The target is an Asp23/Gls24 family envelope stress response protein from the Terrabacteria group, possibly just one domain of it.

Target sequence: MSLRTSNKYGKISITDDAVAMVCSQVASECYGVVELVSRRLSDNLNRVWGKAQYGKGIKIATVDNLMFIEVFVILKHGVNIEAVKESIKECIIYTAQTFTGMRVKHCNVNVVGIRV

Starting nanobody, numbered sequentially like the target: QVQLVESGGGSVQAGGSLRLSCAASGQLSSNPSFGWFRQAPGKEREGVAALSTFLGRAYYADSVKGRFTVSLDNAKNTVYLQMNSLKPEDTALYYCAALQRIIPGSLRADDYDYWGQGTQVTVSA

In silico complex, binder last:
């Protein structure tokens, strides 16, 4: 039952899930983004992110009122990858900070594929 | 399908002001992005101003910063470009452009999908 966590972590779990879902929706609407992909890119990320919250293609962890965000996307062929990554990062940071009132300490955009 | 119709162009003496309008119609996304572009005879089309409706942020080319202001009237789906302190170098055909995606502030013409026909601005010395 996926709702067990919400009973024990009600407000916090729901809030983190809501942030991840909003960030996922925003990222999907960004120029150059074909799709968001939920995946594990590194075992080191798992060790750091223990209790992280996930929307499709978004990992969010909160430590000491600071947010750490990893974004996983497939981009359209032919775009300027670095410019698009910076654009997505800016939009995600804006969304997360506006939605929560918390500071984003880290936001990284991982391009996991290019699709025509 | 998005249609863009510019208006408000004309002739003005240097130091004058004009306000361009771009009426957008059709099926707009929830968070469209808009740009203003211009093309002088014999020159490449260049970005002038951009507006991200999602971020509520305007972006300007260095050559027009402090003189031009982009804004949106959501009720009318109309984007404006207020052009103050006009110079002869501002003479060009001005285009409105739209993108049905979120982009923070792109002055690259290739990023935009929909274009108006343009409106002429002429600034005499």

Every structure and effect described here comes from computational prediction, and no binding was measured.

What happens when the binder's Phe54 is mutated to Gly? In the starting design, our baseline, this CDR2 ring rests against the target's helical residues Val26 and Tyr94. Predicted affinity decreases sharply, and the candidate cannot be placed reliably on the target. Glycine has no side chain, so it probably leaves a hydrophobic patch uncovered while loosening the loop.

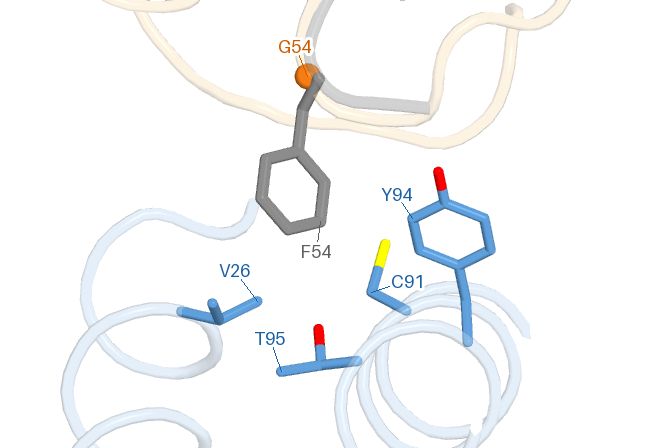
Phe54 to Gly, overlaid on the baseline pose near Val26, Cys91, Tyr94 and Thr95, with the old side chain in gray, the new residue in orange and target residues in blue. These views use one predicted model apiece and draw its polar contacts as dashes; only those that persist from model to model count as bonds in the text.

How does Ile102 to Lys fare in CDR3? The isoleucine touches the target's Glu29 and Cys30, and its backbone hydrogen-bonds to the backbones of target Glu29 and Tyr31. The modelled interaction gets much weaker, with no dependable pose. Although a glutamate is nearby, a long, charged side chain may be a poor substitute for compact hydrophobic packing.

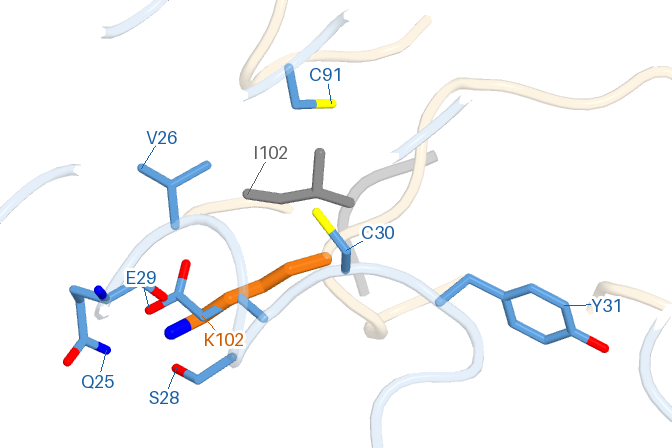
Ile102 to Lys, overlaid on the baseline pose, with target residues including Glu29, Cys30 and Tyr31.

What about Leu99 to Phe? This CDR3 leucine lies against Tyr31, in a loop of the target. The result is a large decrease in predicted affinity and an uncertain binding position. Two aromatic rings can stack, but other CDR3 residues also gather around this tyrosine, and there may be no room for a rigid ring.

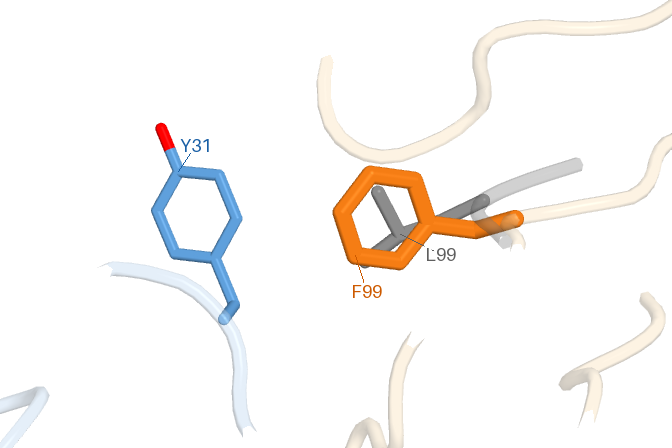
Leu99 to Phe beside the target's Tyr31.

Does Ile102 to Leu make a difference? The mutation keeps the size and hydrophobicity of the residue lying against target Glu29 and Cys30, and only moves its branch point. The modelled interaction becomes far weaker, and no clear pose emerges. Shape seems to matter: isoleucine branches next to the backbone, which favors an extended conformation and may support the backbone pairing with the target.

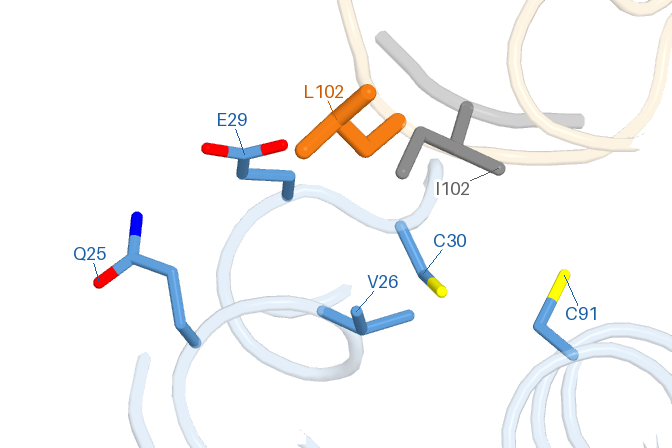
Ile102 to Leu, overlaid on the baseline pose, with target residues including Val26, Glu29, Cys30 and Cys91.

What does Pro104 to His do? The CDR3 proline sits against Ser87, Glu90 and Cys91 on a target helix. Predicted affinity increases substantially, and this candidate becomes the baseline. His104 keeps contact with Glu90 and gains a backbone hydrogen bond to Ser87. Proline lacks a backbone NH and has no polar side chain, so a residue able to donate hydrogen bonds plausibly suits this polar stretch better.

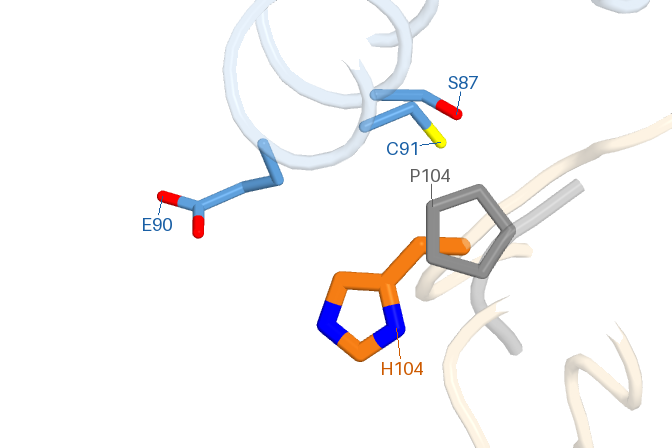
Pro104 to His with the target's Ser87, Glu90 and Cys91.

And if the same position goes from His104 to Trp? The histidine has its backbone bond to target Ser87 and leans on Glu90. Here the modelled interaction weakens greatly, and the pose is no longer trustworthy. Tryptophan also has a backbone NH, so the likelier problem is that its large double ring cannot fit against the helix.

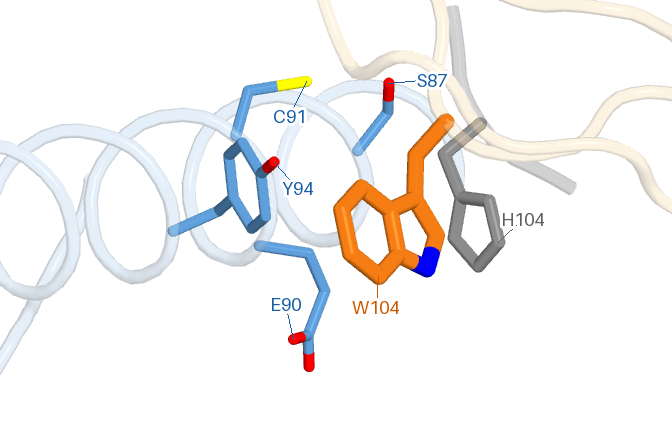
His104 to Trp with the target's Ser87, Glu90, Cys91 and Tyr94.

How does Ile102 to Lys behave with His104 in place? The isoleucine still touches target Glu29 and Cys30 and pairs its backbone with that loop. Predicted affinity decreases steeply, again without a reliable pose. The gain at position 104 does not appear to offset the cost of putting a flexible, charged residue here.

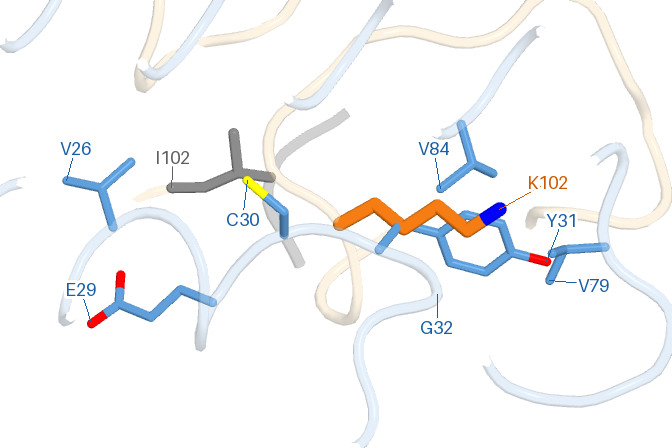
Ile102 to Lys, overlaid on the baseline pose, with target residues including Val26, Glu29, Cys30 and Tyr31.

What follows from Leu55 to Trp in CDR2? In this baseline, the leucine contacts the target's Cys91 and Tyr94. The modelled interaction gets considerably weaker. Trp55 keeps both contacts and reaches target Glu90, while the binder's Ser30 gains a backbone hydrogen bond to Glu29. However, the binder loses Arg57's salt bridge to Glu90, Leu99's contact with Tyr31 and Arg101's hydrogen bond to the Glu29 backbone. The bulky ring seems to make room for itself by shifting the rest of the interface.

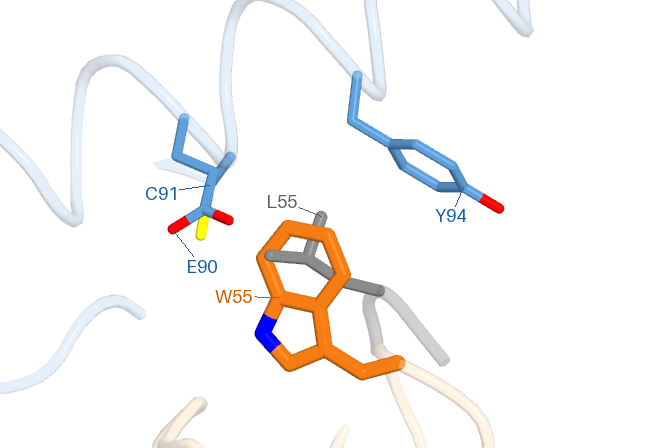
Leu55 to Trp with the target's Glu90, Cys91 and Tyr94.

Where does Ile102 to Val lead? Valine keeps the branching next to the backbone but is one carbon smaller than the isoleucine that meets target Glu29 and Cys30. There is a large decrease in predicted affinity, and the nanobody finds no convincing position. Taken with the leucine result, this suggests that the site needs isoleucine's reach as well as its branching.

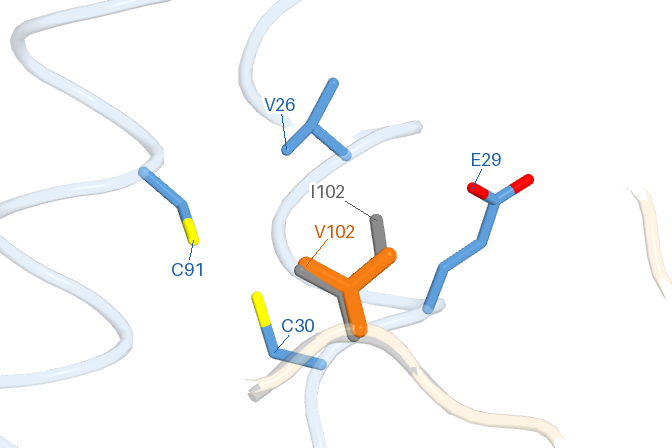
Ile102 to Val with the target's Val26, Glu29, Cys30 and Cys91.

What is the effect of Arg57 to Tyr? This CDR2 arginine forms a salt bridge with the target's Glu90. The mutation makes the modelled interaction much weaker and leaves the pose in doubt. Tyrosine can donate a hydrogen bond, but it has no positive charge to pair with the glutamate, which probably accounts for the loss.

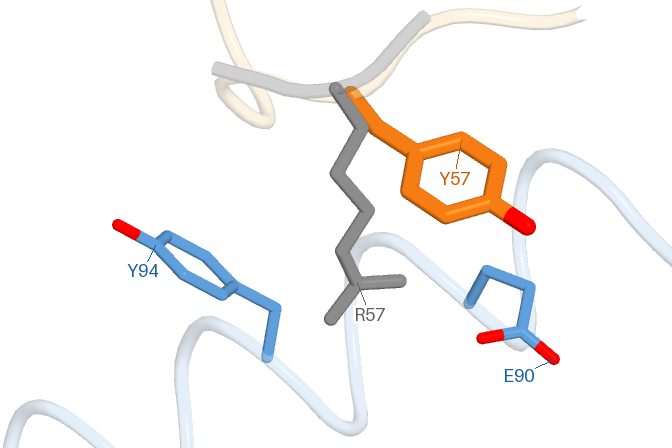
Arg57 to Tyr, overlaid on the baseline pose near the target's Glu90 and Tyr94.

How does the site respond to Ile102 to Tyr? An aromatic ring now replaces the aliphatic side chain against target Glu29 and Cys30. Predicted affinity decreases by a wide margin, with no settled placement on the target. The ring may be too large for a residue whose backbone lies so close to the target's own.

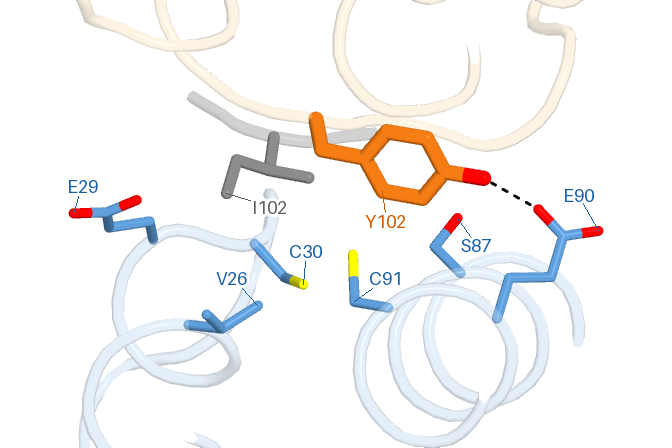
Ile102 to Tyr with target residues including Val26, Glu29, Cys30 and Cys91.

What changes with Arg101 to Ser? This CDR3 arginine hydrogen-bonds to the backbones of target Ser28, Glu29, Cys30 and Val33, and also lies along Glu29, Cys30 and Tyr31. The modelled interaction gets far weaker, and the complex cannot be modelled with confidence. Arginine's guanidinium group can serve several backbone carbonyls at once, a network that a short serine is unlikely to reproduce.

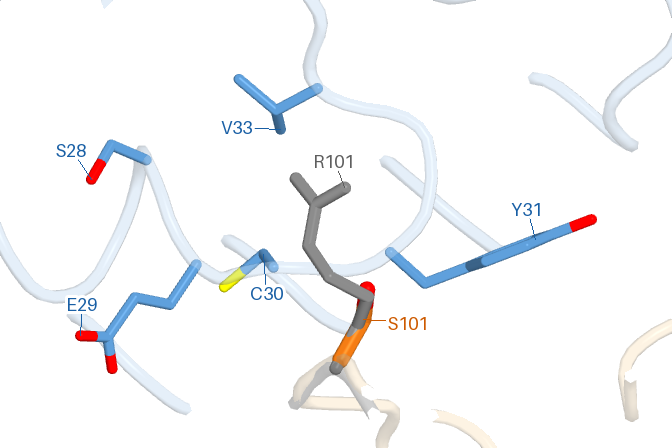
Arg101 to Ser with the target's Ser28, Glu29, Cys30, Tyr31 and Val33.

What comes of Asp111 to Val? The aspartate, in CDR3, touches the target's Tyr31 and hydrogen-bonds to it. Predicted affinity increases, and the mutation joins His104 in the baseline. Val111 gives up the hydrogen bond but stays against the tyrosine. Elsewhere, the binder's Leu55 gains contact with target Glu90, and His104 with Glu86 and Ser87. A small hydrophobic group may suit the ring better than a charge that must shed water, though the small shifts elsewhere could also contribute.

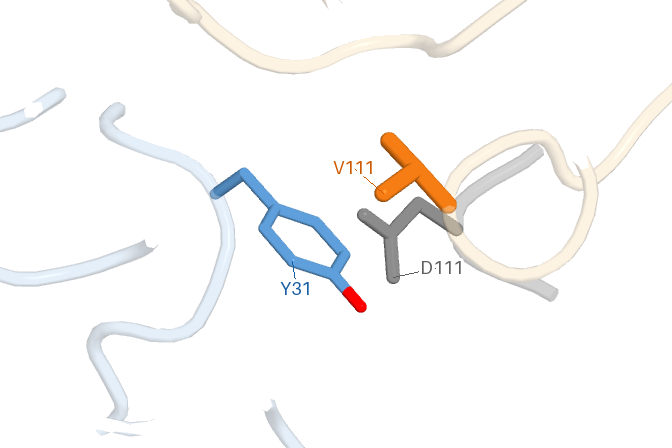
Asp111 to Val beside the target's Tyr31.

How does Leu55 to Asp turn out? The leucine now lies against the target's Glu90, Cys91 and Tyr94. A much weaker modelled interaction results, with no reliable pose. Aspartate removes hydrophobic surface and brings a negative charge close to Glu90, and both are likely to be costly.

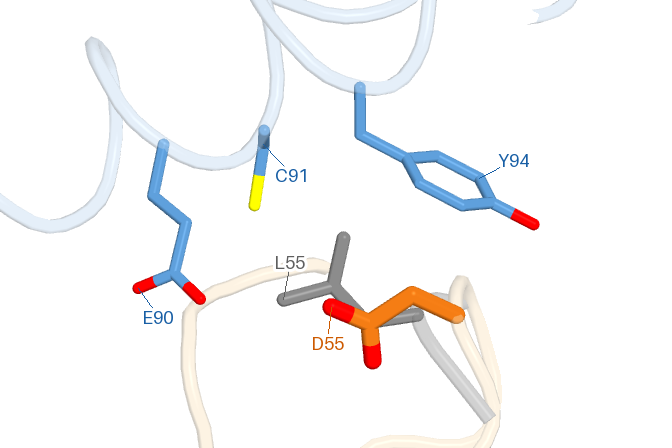
Leu55 to Asp, overlaid on the baseline pose near the target's Glu90, Cys91 and Tyr94.

What does Ile102 to Tyr do alongside Val111? In this baseline, the isoleucine touches target Cys91 as well as Glu29 and Cys30. Predicted affinity decreases heavily. This time a pose is available: Tyr102 keeps the backbone bonds to Glu29 and Tyr31, stays against Glu29 and Cys30, and trades Cys91 for Val26. Those similar contacts do not explain so large a drop, though a poorer fit of the ring is plausible.

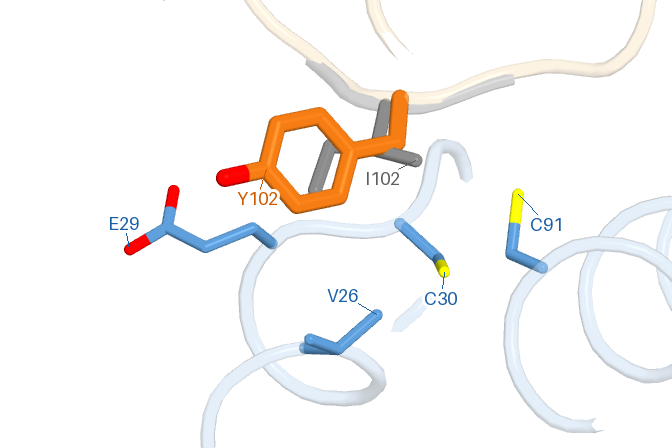
Ile102 to Tyr with the target's Val26, Glu29, Cys30 and Cys91.

What happens with Leu99 to Arg? The leucine still rests on the target's Tyr31. The modelled interaction gets a great deal weaker, and the binding position becomes unclear. Arginine can lie flat on an aromatic ring, but like phenylalanine it is larger than leucine, and it adds a charge. The site seems to prefer a compact aliphatic residue.

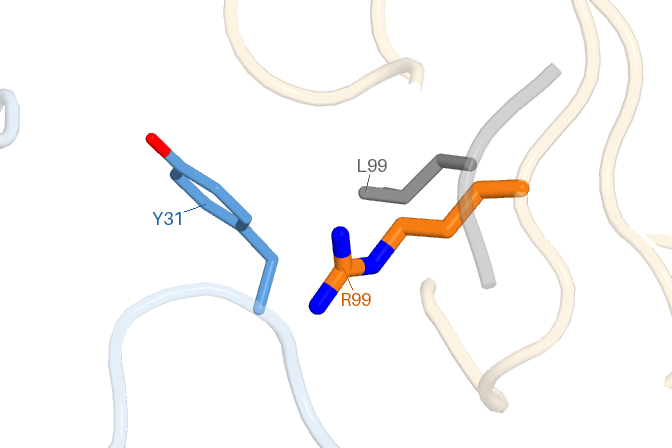
Leu99 to Arg beside the target's Tyr31.

How does His104 to Asn compare? The histidine now touches target Glu86, Ser87 and Glu90, with a backbone hydrogen bond to Ser87 and another hydrogen bond to Glu90. Predicted affinity increases, so Asn104 is carried forward with Val111. The asparagine keeps both hydrogen bonds and still lies against Ser87 and Glu90, but no longer touches Glu86. With no new contact to explain the gain, one possibility is that the smaller amide fits more comfortably, consistent with the tryptophan result.

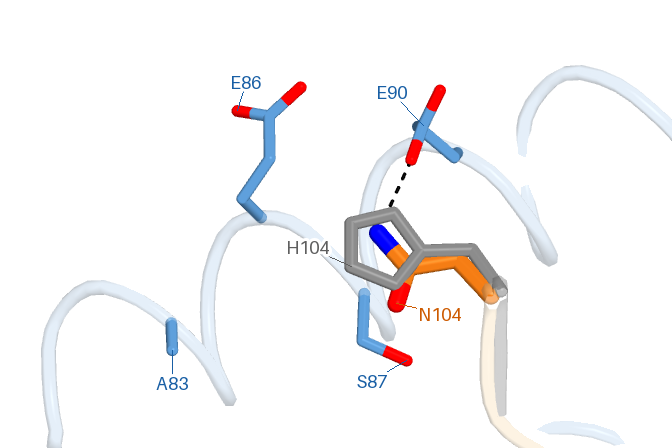
His104 to Asn with the target's Ala83, Glu86, Ser87 and Glu90.

What does Arg57 to Tyr do when Asn104 and Val111 are present? The arginine still forms its salt bridge to target Glu90. Once more the modelled interaction gets much weaker, with no dependable pose. The hydrogen bond from Asn104 to the same glutamate apparently cannot stand in for the charge pair.

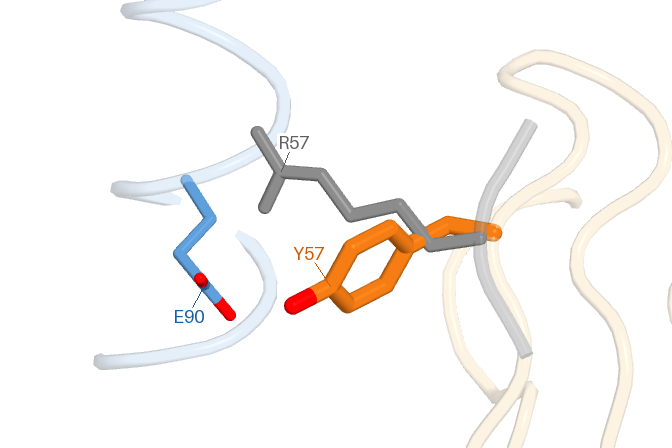
Arg57 to Tyr, overlaid on the baseline pose near the target's Glu90.

The best design overall differs from the start by two mutations, Pro104 to Asn and Asp111 to Val. Its predicted affinity is far higher, and its interface is modelled with confidence.

Final sequence: QVQLVESGGGSVQAGGSLRLSCAASGQLSSNPSFGWFRQAPGKEREGVAALSTFLGRAYYADSVKGRFTVSLDNAKNTVYLQMNSLKPEDTALYYCAALQRIINGSLRADVYDYWGQGTQVTVSA

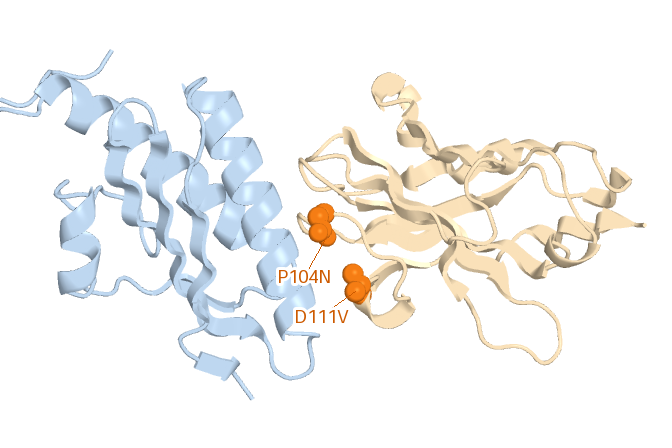
The whole final complex, with the target in pale blue, the binder in pale orange and the side chains that differ from the start as orange spheres.

The predictions favor a binder that grips both the target's loop around Tyr31 and the neighboring helical surface. At the loop, they favor Arg101 for hydrogen bonds to the target backbone and Ile102 for close packing beside the backbone pairing with target Glu29 and Tyr31. Isoleucine is preferred there over leucine, valine, lysine and tyrosine. The target's Tyr31 is best served by compact hydrophobic residues, the binder's Leu99 and Val111, along with Ile103, which was never varied.

On the helices, the models favor the binder's Phe54 and Leu55 over the hydrophobic patch formed by target Val26, Cys91 and Tyr94. They also favor a positive Arg57 opposite target Glu90, and a small polar residue at binder position 104, with asparagine the best tried, to hydrogen-bond with Ser87 and Glu90. The changes to avoid, by these predictions, are extra bulk at binder positions 55, 99, 102 and 104, charge at 55, 99 or 102, and loss of the ring at 54 or of either arginine.